A binder for this site has to cover greasy side chains on a set of helices while also satisfying the polar backbone and charged groups of the loops beside them. The target is a DUF1311 domain-containing protein from Erythrobacteraceae, and the binder is a 70-residue helical miniprotein. Every structure and outcome here is computed, with binding judged from predicted interfaces rather than measured.

Target sequence: MKSDKPEPQELVFRFERMGEPGRTICPDSTTTLDMNQCYADIATASDERRKRYFDAAIARETESAAETERMLGETEPDTQHIAQMRASETAFEAYREAECGAVWESWKTGTIRTIMALGCQIELTDRRTHTIWQNWLTYMDSTPPTLPEPMPSR

Starting binder: MSKYELTEKQAADYKEYLKKRGFSDLIADAMIQMSVMYYEQKDDLDFSLSELSSEELIELFSEIKGISPP

A model of the two together, with the target as the first chain:
Amino acid sequence: MKSDKPEPQELVFRFERMGEPGRTICPDSTTTLDMNQCYADIATASDERRKRYFDAAIARETESAAETERMLGETEPDTQHIAQMRASETAFEAYREAECGAVWESWKTGTIRTIMALGCQIELTDRRTHTIWQNWLTYMDSTPPTLPEPMPSR
Amino acid sequence: MSKYELTEKQAADYKEYLKKRGFSDLIADAMIQMSVMYYEQKDDLDFSLSELSSEELIELFSEIKGISPP
């Protein structure tokens, strides 16, 4: 009866979710369709998070621009920073679509095709959210950011 | 441990193999789970996956068309 597996020391650290692959991320998935849906939900949540962080960045820059206008007595607000932030986000969305579309085409016959494309979307989106946070939602001093550093969606 | 469960070492070693080939944690986790699911569905092995060395496991999983990288 005894499949004699590694020494007890090798088994001290449990990987219960790894021992049932996908349990860390998709514990209830038993079919390809389940996996696709699970990763699609992660992609949706990741993109909604990106939008929340971007909106917060816009709000912060809007307040900053308004304060500068008051301090300098200017009659016309400078909206150029916000315009470039929006243009950059539009460019990101176009880039993500093209890059992940190429991944989709590269896996044309694979069972894992959908996961590859969704993984591309999730990873690019997570990196974009972190860039937004790092550039616009942190402080130069030790003041803690009001939104947490956005970790990978895992 | 069920017939299709991987040991912690096997899962870690296969994940590292996939990451060295350029796959993220997220994709590697899917590849591992879908590879296990593949053999669960076939249910034609006369051994438990956990009995394989990591090298043997990598070789076995790399044969799965459409899940493993070409």

Each mutant is made from, and compared with, the best design so far, called the parent. Edits are always in the binder, and the residues they touch belong to the target.

What happens with Q33E and M37D, both in the binder's second helix? Q33 hydrogen-bonds to the backbone of target C26 and S29 and rests on M35, while M37 lies against T30, T31 and M35.

Prediction: The modelled interaction gets much weaker, and no reliable pose emerges. Glutamate lacks glutamine's hydrogen-bond donor, and aspartate puts charge where a greasy chain sat, so either could be responsible.

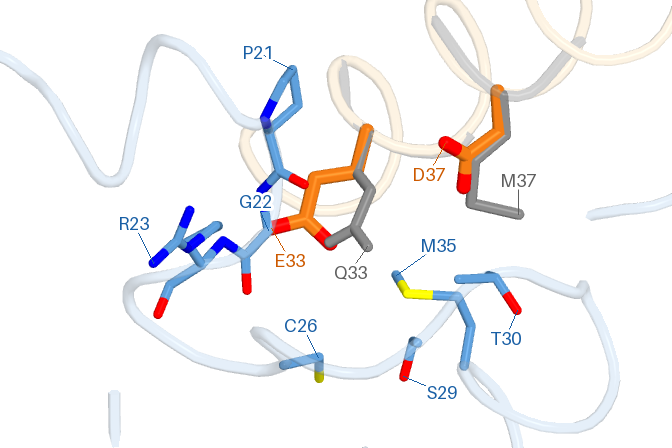
Q33E and M37D near target C26, S29, T30 and M35, with old side chains in gray, new ones in orange and target residues in blue. In every panel, a dashed line is a polar contact in that particular model; only those that persist from model to model count as bonds in the text.

How does A30I fare? The small A30, in the same helix, sits against target Y39.

Prediction: The modelled interaction is about unchanged, and the parent stays. The binder docks differently, however, with I30 on target W104 and L118, so this is no evidence that isoleucine fits the original spot.

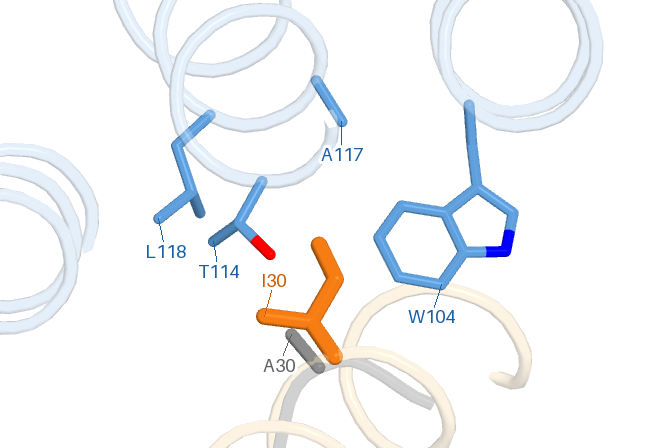
A30I with target W104 and L118.

What does D25G do? D25, near the start of the second helix, forms a salt bridge with target R154.

Prediction: The modelled interaction becomes far weaker, with no dependable pose. Glycine removes the charge pair and also tends to loosen helices, and either effect might explain the loss.

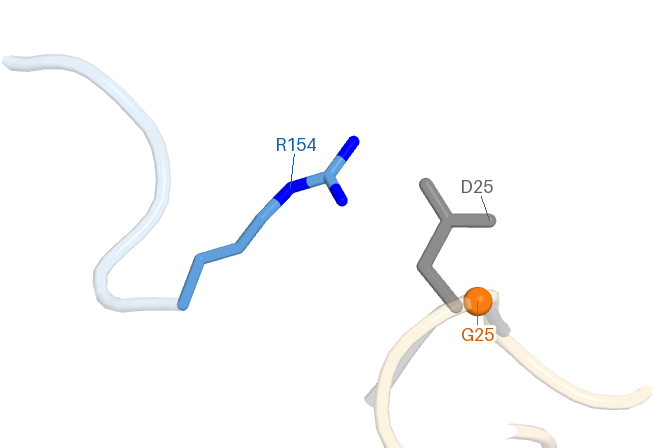
D25G with target R154.

What about D46E with K65M? Neither D46, in a loop, nor K65, in the third helix, has a lasting contact with the target.

Prediction: The modelled interaction gets stronger, and this mutant becomes the parent. M65 settles on target I112, while E46 stays clear. The pose shifts, giving binder E40 a salt bridge to target R23 but costing binder G66 its backbone hydrogen bonds to T111 and I112. Methionine plausibly suits an isoleucine neighbour better than lysine does, though neither edit is tested alone.

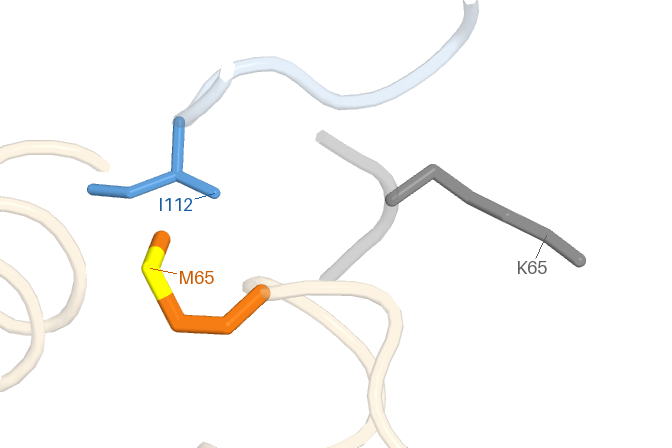
K65M with target I112.

How does the interface respond to L26P? L26, early in the second helix, nestles against target Y39 and I122, and its backbone hydrogen-bonds to Y39.

Prediction: A large weakening of the modelled interaction follows, and the pose is uncertain. Proline offers less reach than leucine and has no backbone NH, so it may disturb both packing and hydrogen bonding.

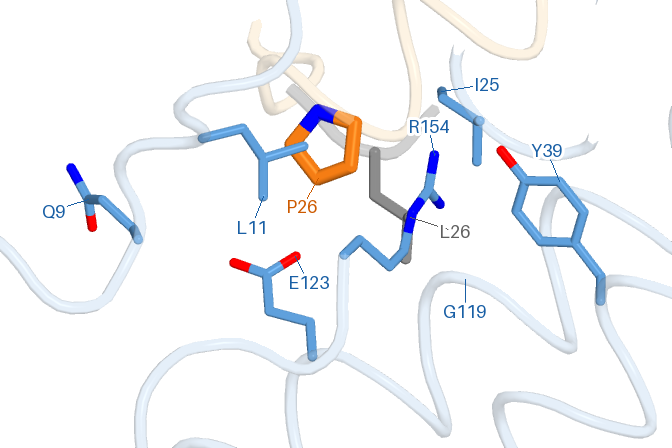
L26P among target I25, Y39 and E123.

What if L26F is paired with A30V? Both original residues lean on target Y39, and L26 also touches I122.

Prediction: The modelled interaction is much weaker, without a trustworthy pose. Enlarging both side chains may crowd Y39, but their effects cannot be separated.

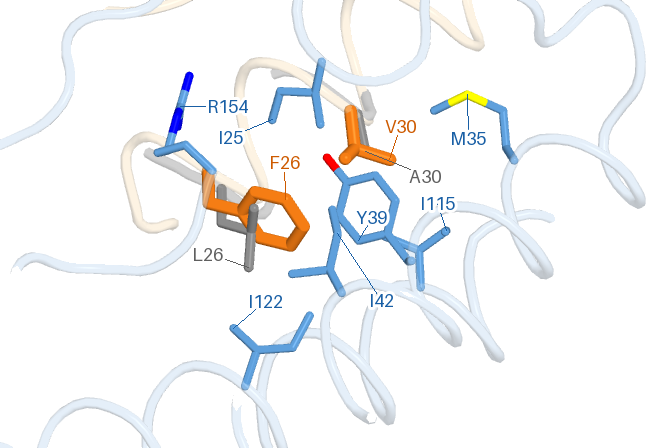
L26F and A30V near target Y39, I115 and I122.

Where do D29S and I32V lead? In the parent's second helix, D29 touches target I25 and pairs with R154, while I32 lies on G22.

Prediction: The modelled interaction holds roughly level, and the parent is kept. S29 still touches I25, but V32 has no regular partner. In a shifted pose, binder Q33 gains a hydrogen bond to the backbone of target S29, and binder E40 loses R23. The salt bridge from position 29 appears dispensable.

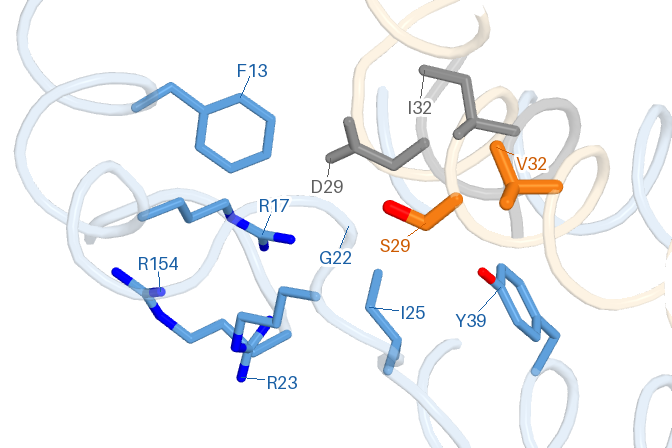
D29S and I32V near target G22, I25 and R154.

What comes of L6I with M34L? L6, in the binder's opening loop, only grazes target P21, whereas M34 in the second helix spans T32, M35 and I112.

Prediction: The modelled interaction gets weaker, so both edits are dropped. I6 makes no lasting contact, and L34 keeps M35 and I112 but misses T32. The pose moves, breaking polar links from binder E40 and Q41. Methionine's longer, flexible chain may span this patch better, though L6I could contribute.

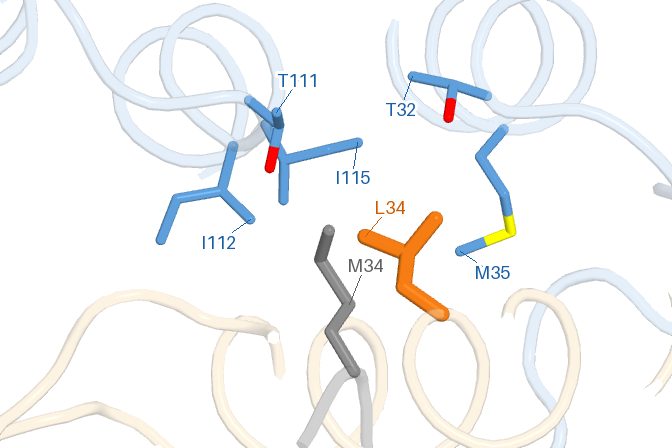
M34L with target T32, M35 and I112.

What is the effect of K15F? K15, in the first helix, just brushes target F13.

Prediction: The modelled interaction strengthens, and K15F is carried forward. F15 has no consistent target contact in this model. Elsewhere, binder L26 picks up target I25 and binder Q33 lets go of R23. The contacts do not clearly explain the gain.

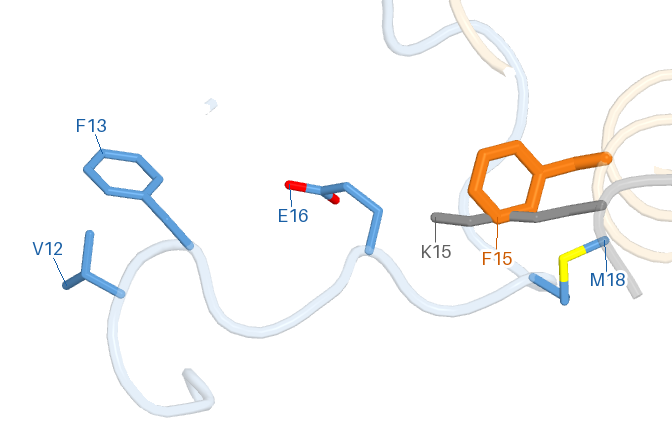
K15F near target V12, F13 and M18.

How do F23L and L26W play out? F23, in the loop before the second helix, covers target W107 and M116. L26 touches I25, Y39 and I122 and keeps its backbone bond to Y39.

Prediction: The modelled interaction is far weaker, and no pose is convincing. Tryptophan may be too bulky for leucine's niche, and L23 may leave hydrophobic surface uncovered.

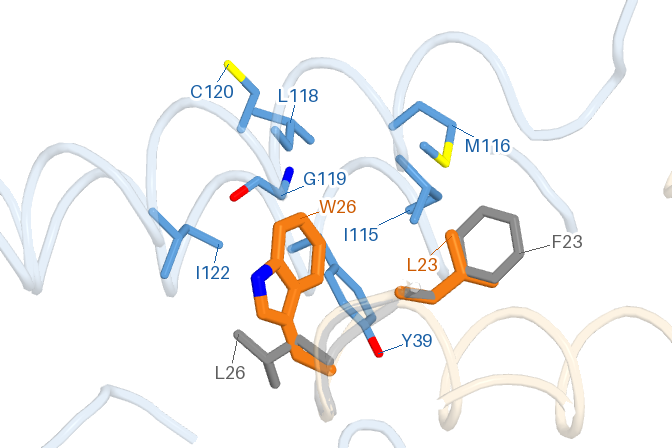
F23L and L26W near target Y39, M116 and I122.

What happens when Y17F, D29S, M37L and Q41E arrive together? Y17, in the first helix, has no regular target partner. Along the second, D29 touches target I25, M37 covers T30, T31 and M35, and Q41 hydrogen-bonds to the backbone of T30.

Prediction: The modelled interaction gets stronger, and all four edits pass into the parent. In a shifted pose, L37 keeps methionine's partners, while E41 rests on T31 and hydrogen-bonds to the backbone of T32. S29 makes only glancing contacts, and F17 none that persist. A carboxylate is a good acceptor for a backbone NH, which may help, but no single edit can be credited.

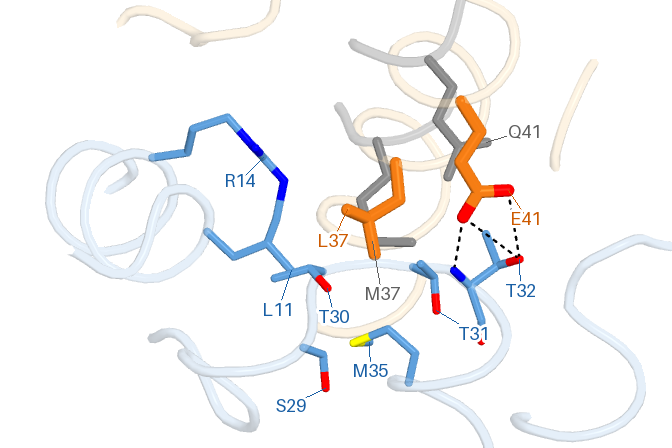
M37L and Q41E near target T30, T31, T32 and M35.

What do I32L and I64V bring? I32 now has no stable target contact, and I64, in the third helix, grazes T111.

Prediction: A stronger modelled interaction makes this the new parent. L32 reaches target F13, and binder V36 and L37 gain contact with target F15, while V64 still only grazes T111. Better coverage of these aromatic loop residues is a plausible cause, though the edits are not separated.

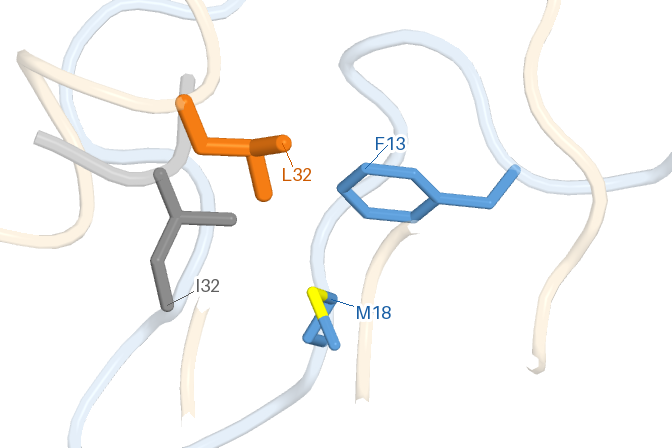
I32L with target F13 and M18.

How about Y4W with L32M? Y4, in the opening loop, has no settled contact, and L32 lies on target F13.

Prediction: The modelled interaction stays about the same, and the parent stands. W4 finds no partner, while M32 trades F13 for M18. Binder L26 loses target I25, and binder M31 loses W107. Position 32 seems able to use either hydrophobic neighbour.

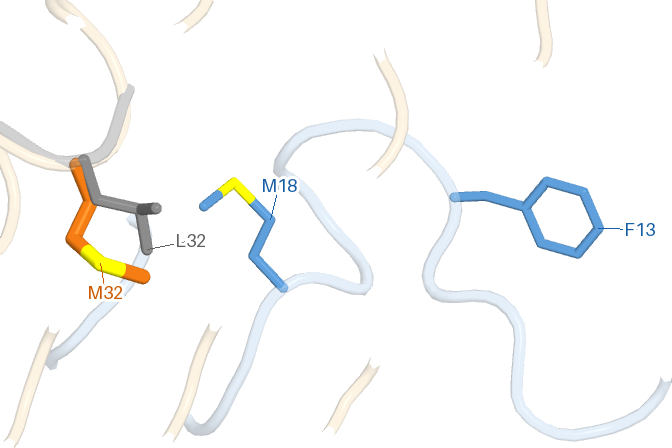
L32M with target F13 and M18.

What follows from A12V? A12, in the first helix, lightly touches target R23.

Prediction: The modelled interaction shows no real change, so the edit is not kept. V12 touches R23 just as lightly, suggesting a peripheral position. A salt bridge between binder E40 and target R14 disappears at little apparent cost.

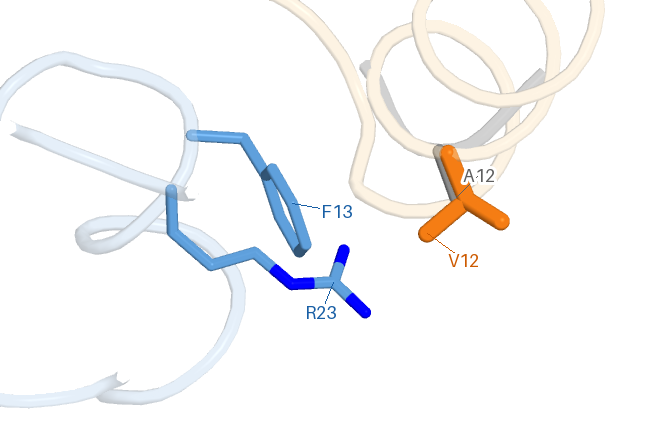
A12V with target F13 and R23.

What results from L32I with Q33E? L32 rests on target F13, while Q33 touches F15 and M35 and hydrogen-bonds to the backbone of C26 and S29.

Prediction: The modelled interaction gets much weaker. The pose shifts, I32 loses F13, and E33 retains only M35. Glutamate cannot donate to backbone carbonyls, which probably explains the missing hydrogen bonds. Both mutants carrying Q33E fare badly, although each includes another edit.

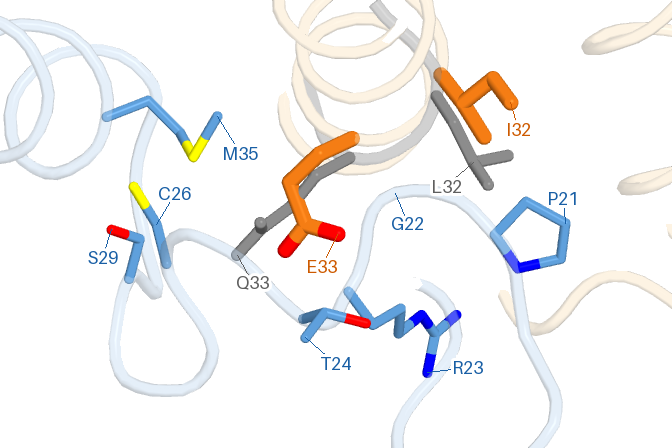
L32I and Q33E near target C26, S29 and M35.

How do F15S and L26F fare together? In this parent, binder F15 lies against target R23. L26 contacts I25, Y39, I122 and E123, with its backbone bonded to Y39.

Prediction: The modelled interaction weakens sharply. S15 merely skims G22. F26 keeps I25, Y39 and I122 and reaches R154, but loses E123 and the backbone bond, and binder S24 also loses its hydrogen bond to E123. The ring may displace this end of the helix, though F15S also removes a residue that helped earlier.

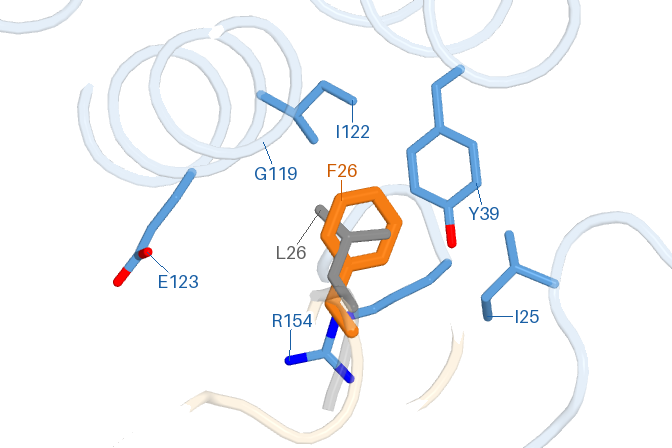
L26F among target I25, Y39, I122, E123 and R154.

What about L6E with L26I? L6 skims target L11, V12 and F13, and L26 sits among I25, Y39, I122 and E123.

Prediction: The result is a far weaker modelled interaction. E6 has no lasting contact, while I26 keeps the backbone bond and every partner except E123. The pose shifts, and contacts with target F13 and F15 fall away. Isoleucine's branch near the backbone may tilt the helix, or the new charge may be unwelcome beside that greasy loop.

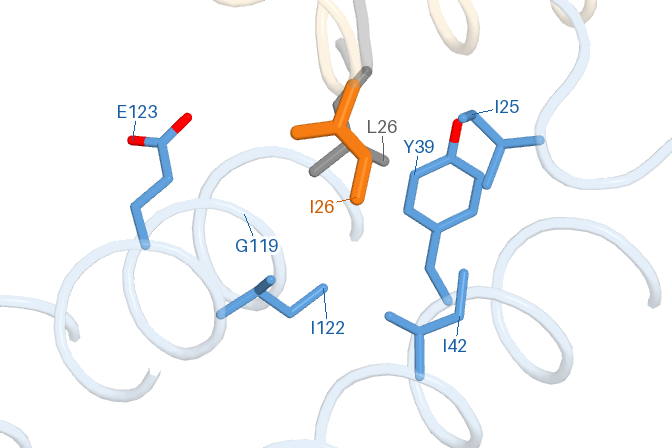
L26I among target I25, Y39, I122 and E123.

What do L26F and A30V do in the present parent? L26 occupies the same niche, and A30 still lies against target Y39.

Prediction: Again the modelled interaction is much weaker. F26 touches only I25 and R154, and V30 makes just faint contacts. In the shifted pose, binder Y38 and V64 engage target T111, but hydrogen bonds from binder S24 to E123 and from Q33 to C26 are lost. The added bulk probably keeps the helix from seating on Y39.

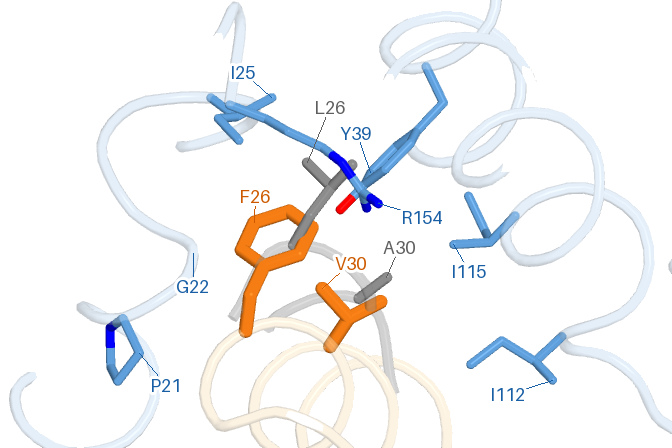
L26F and A30V near target I25, Y39 and R154.

What is the effect of M1E with I27A? M1, at the binder's tip, has no persistent contact, while I27 in the second helix lies across target I115 and M116.

Prediction: The modelled interaction becomes much weaker. E1 stays clear, and A27 touches only M116. Binder Q33 loses its bond to target S29, and binder L37 loses target F15. Trimming isoleucine likely leaves a hydrophobic gap, although I27A is not tested alone.

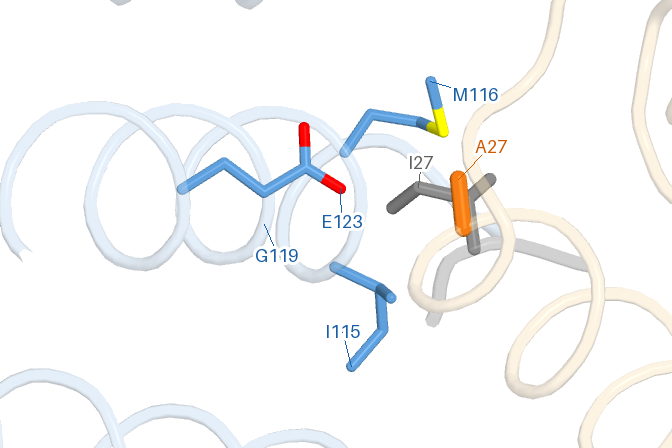
I27A with target I115 and M116.

The best design overall is the mutant that added I32L and I64V, which also inherits K15F, Y17F, D29S, M37L, Q41E, D46E and K65M. Its modelled interaction is much stronger than the starting binder's, and its interface is predicted with confidence.

Final binder: MSKYELTEKQAADYFEFLKKRGFSDLIASAMLQMSVLYYEEKDDLEFSLSELSSEELIELFSEVMGISPP

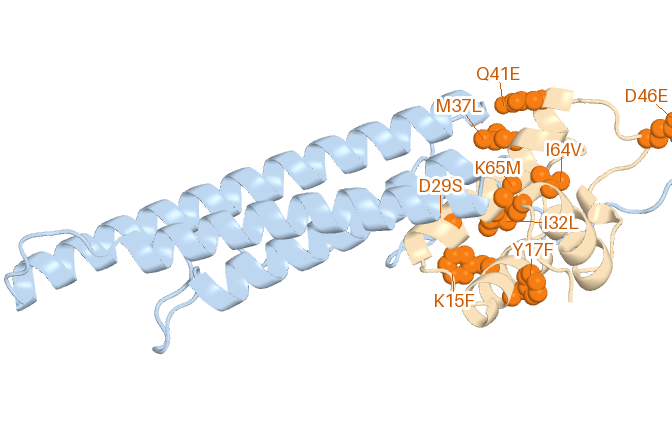
The final complex, with the target in pale blue, the binder in pale orange and side chains that differ from the start as orange spheres.

For this target, the predictions favor an interface carried by the binder's second helix. They favor leucine at 26 against target Y39 and I122, isoleucine at 27 over I115 and M116, a small alanine at 30, and methionine at 34 spanning T32, M35 and I112. Binder F23, M31, M65 and I67 extend the hydrophobic cover around target W107 and I112. Binder L32, V36 and L37 cover the target's F13 and F15, and phenylalanine is favored over lysine at binder position 15.

The favored polar groups are glutamine at 33 for the backbone of target C26 and S29, serine at 24 for E123, and glutamate at 41 for T32. Aspartate at 25 is preferred to glycine, although its salt bridge is not a steady feature of the final model. Positions 4, 12, 29 and 32 appear more forgiving.

The predictions argue against replacing L26 with proline, isoleucine or an aromatic, shrinking position 27, or placing acids at 33 and 37. Apart from L26P, those warnings come from combined edits, so they are less certain for any one residue.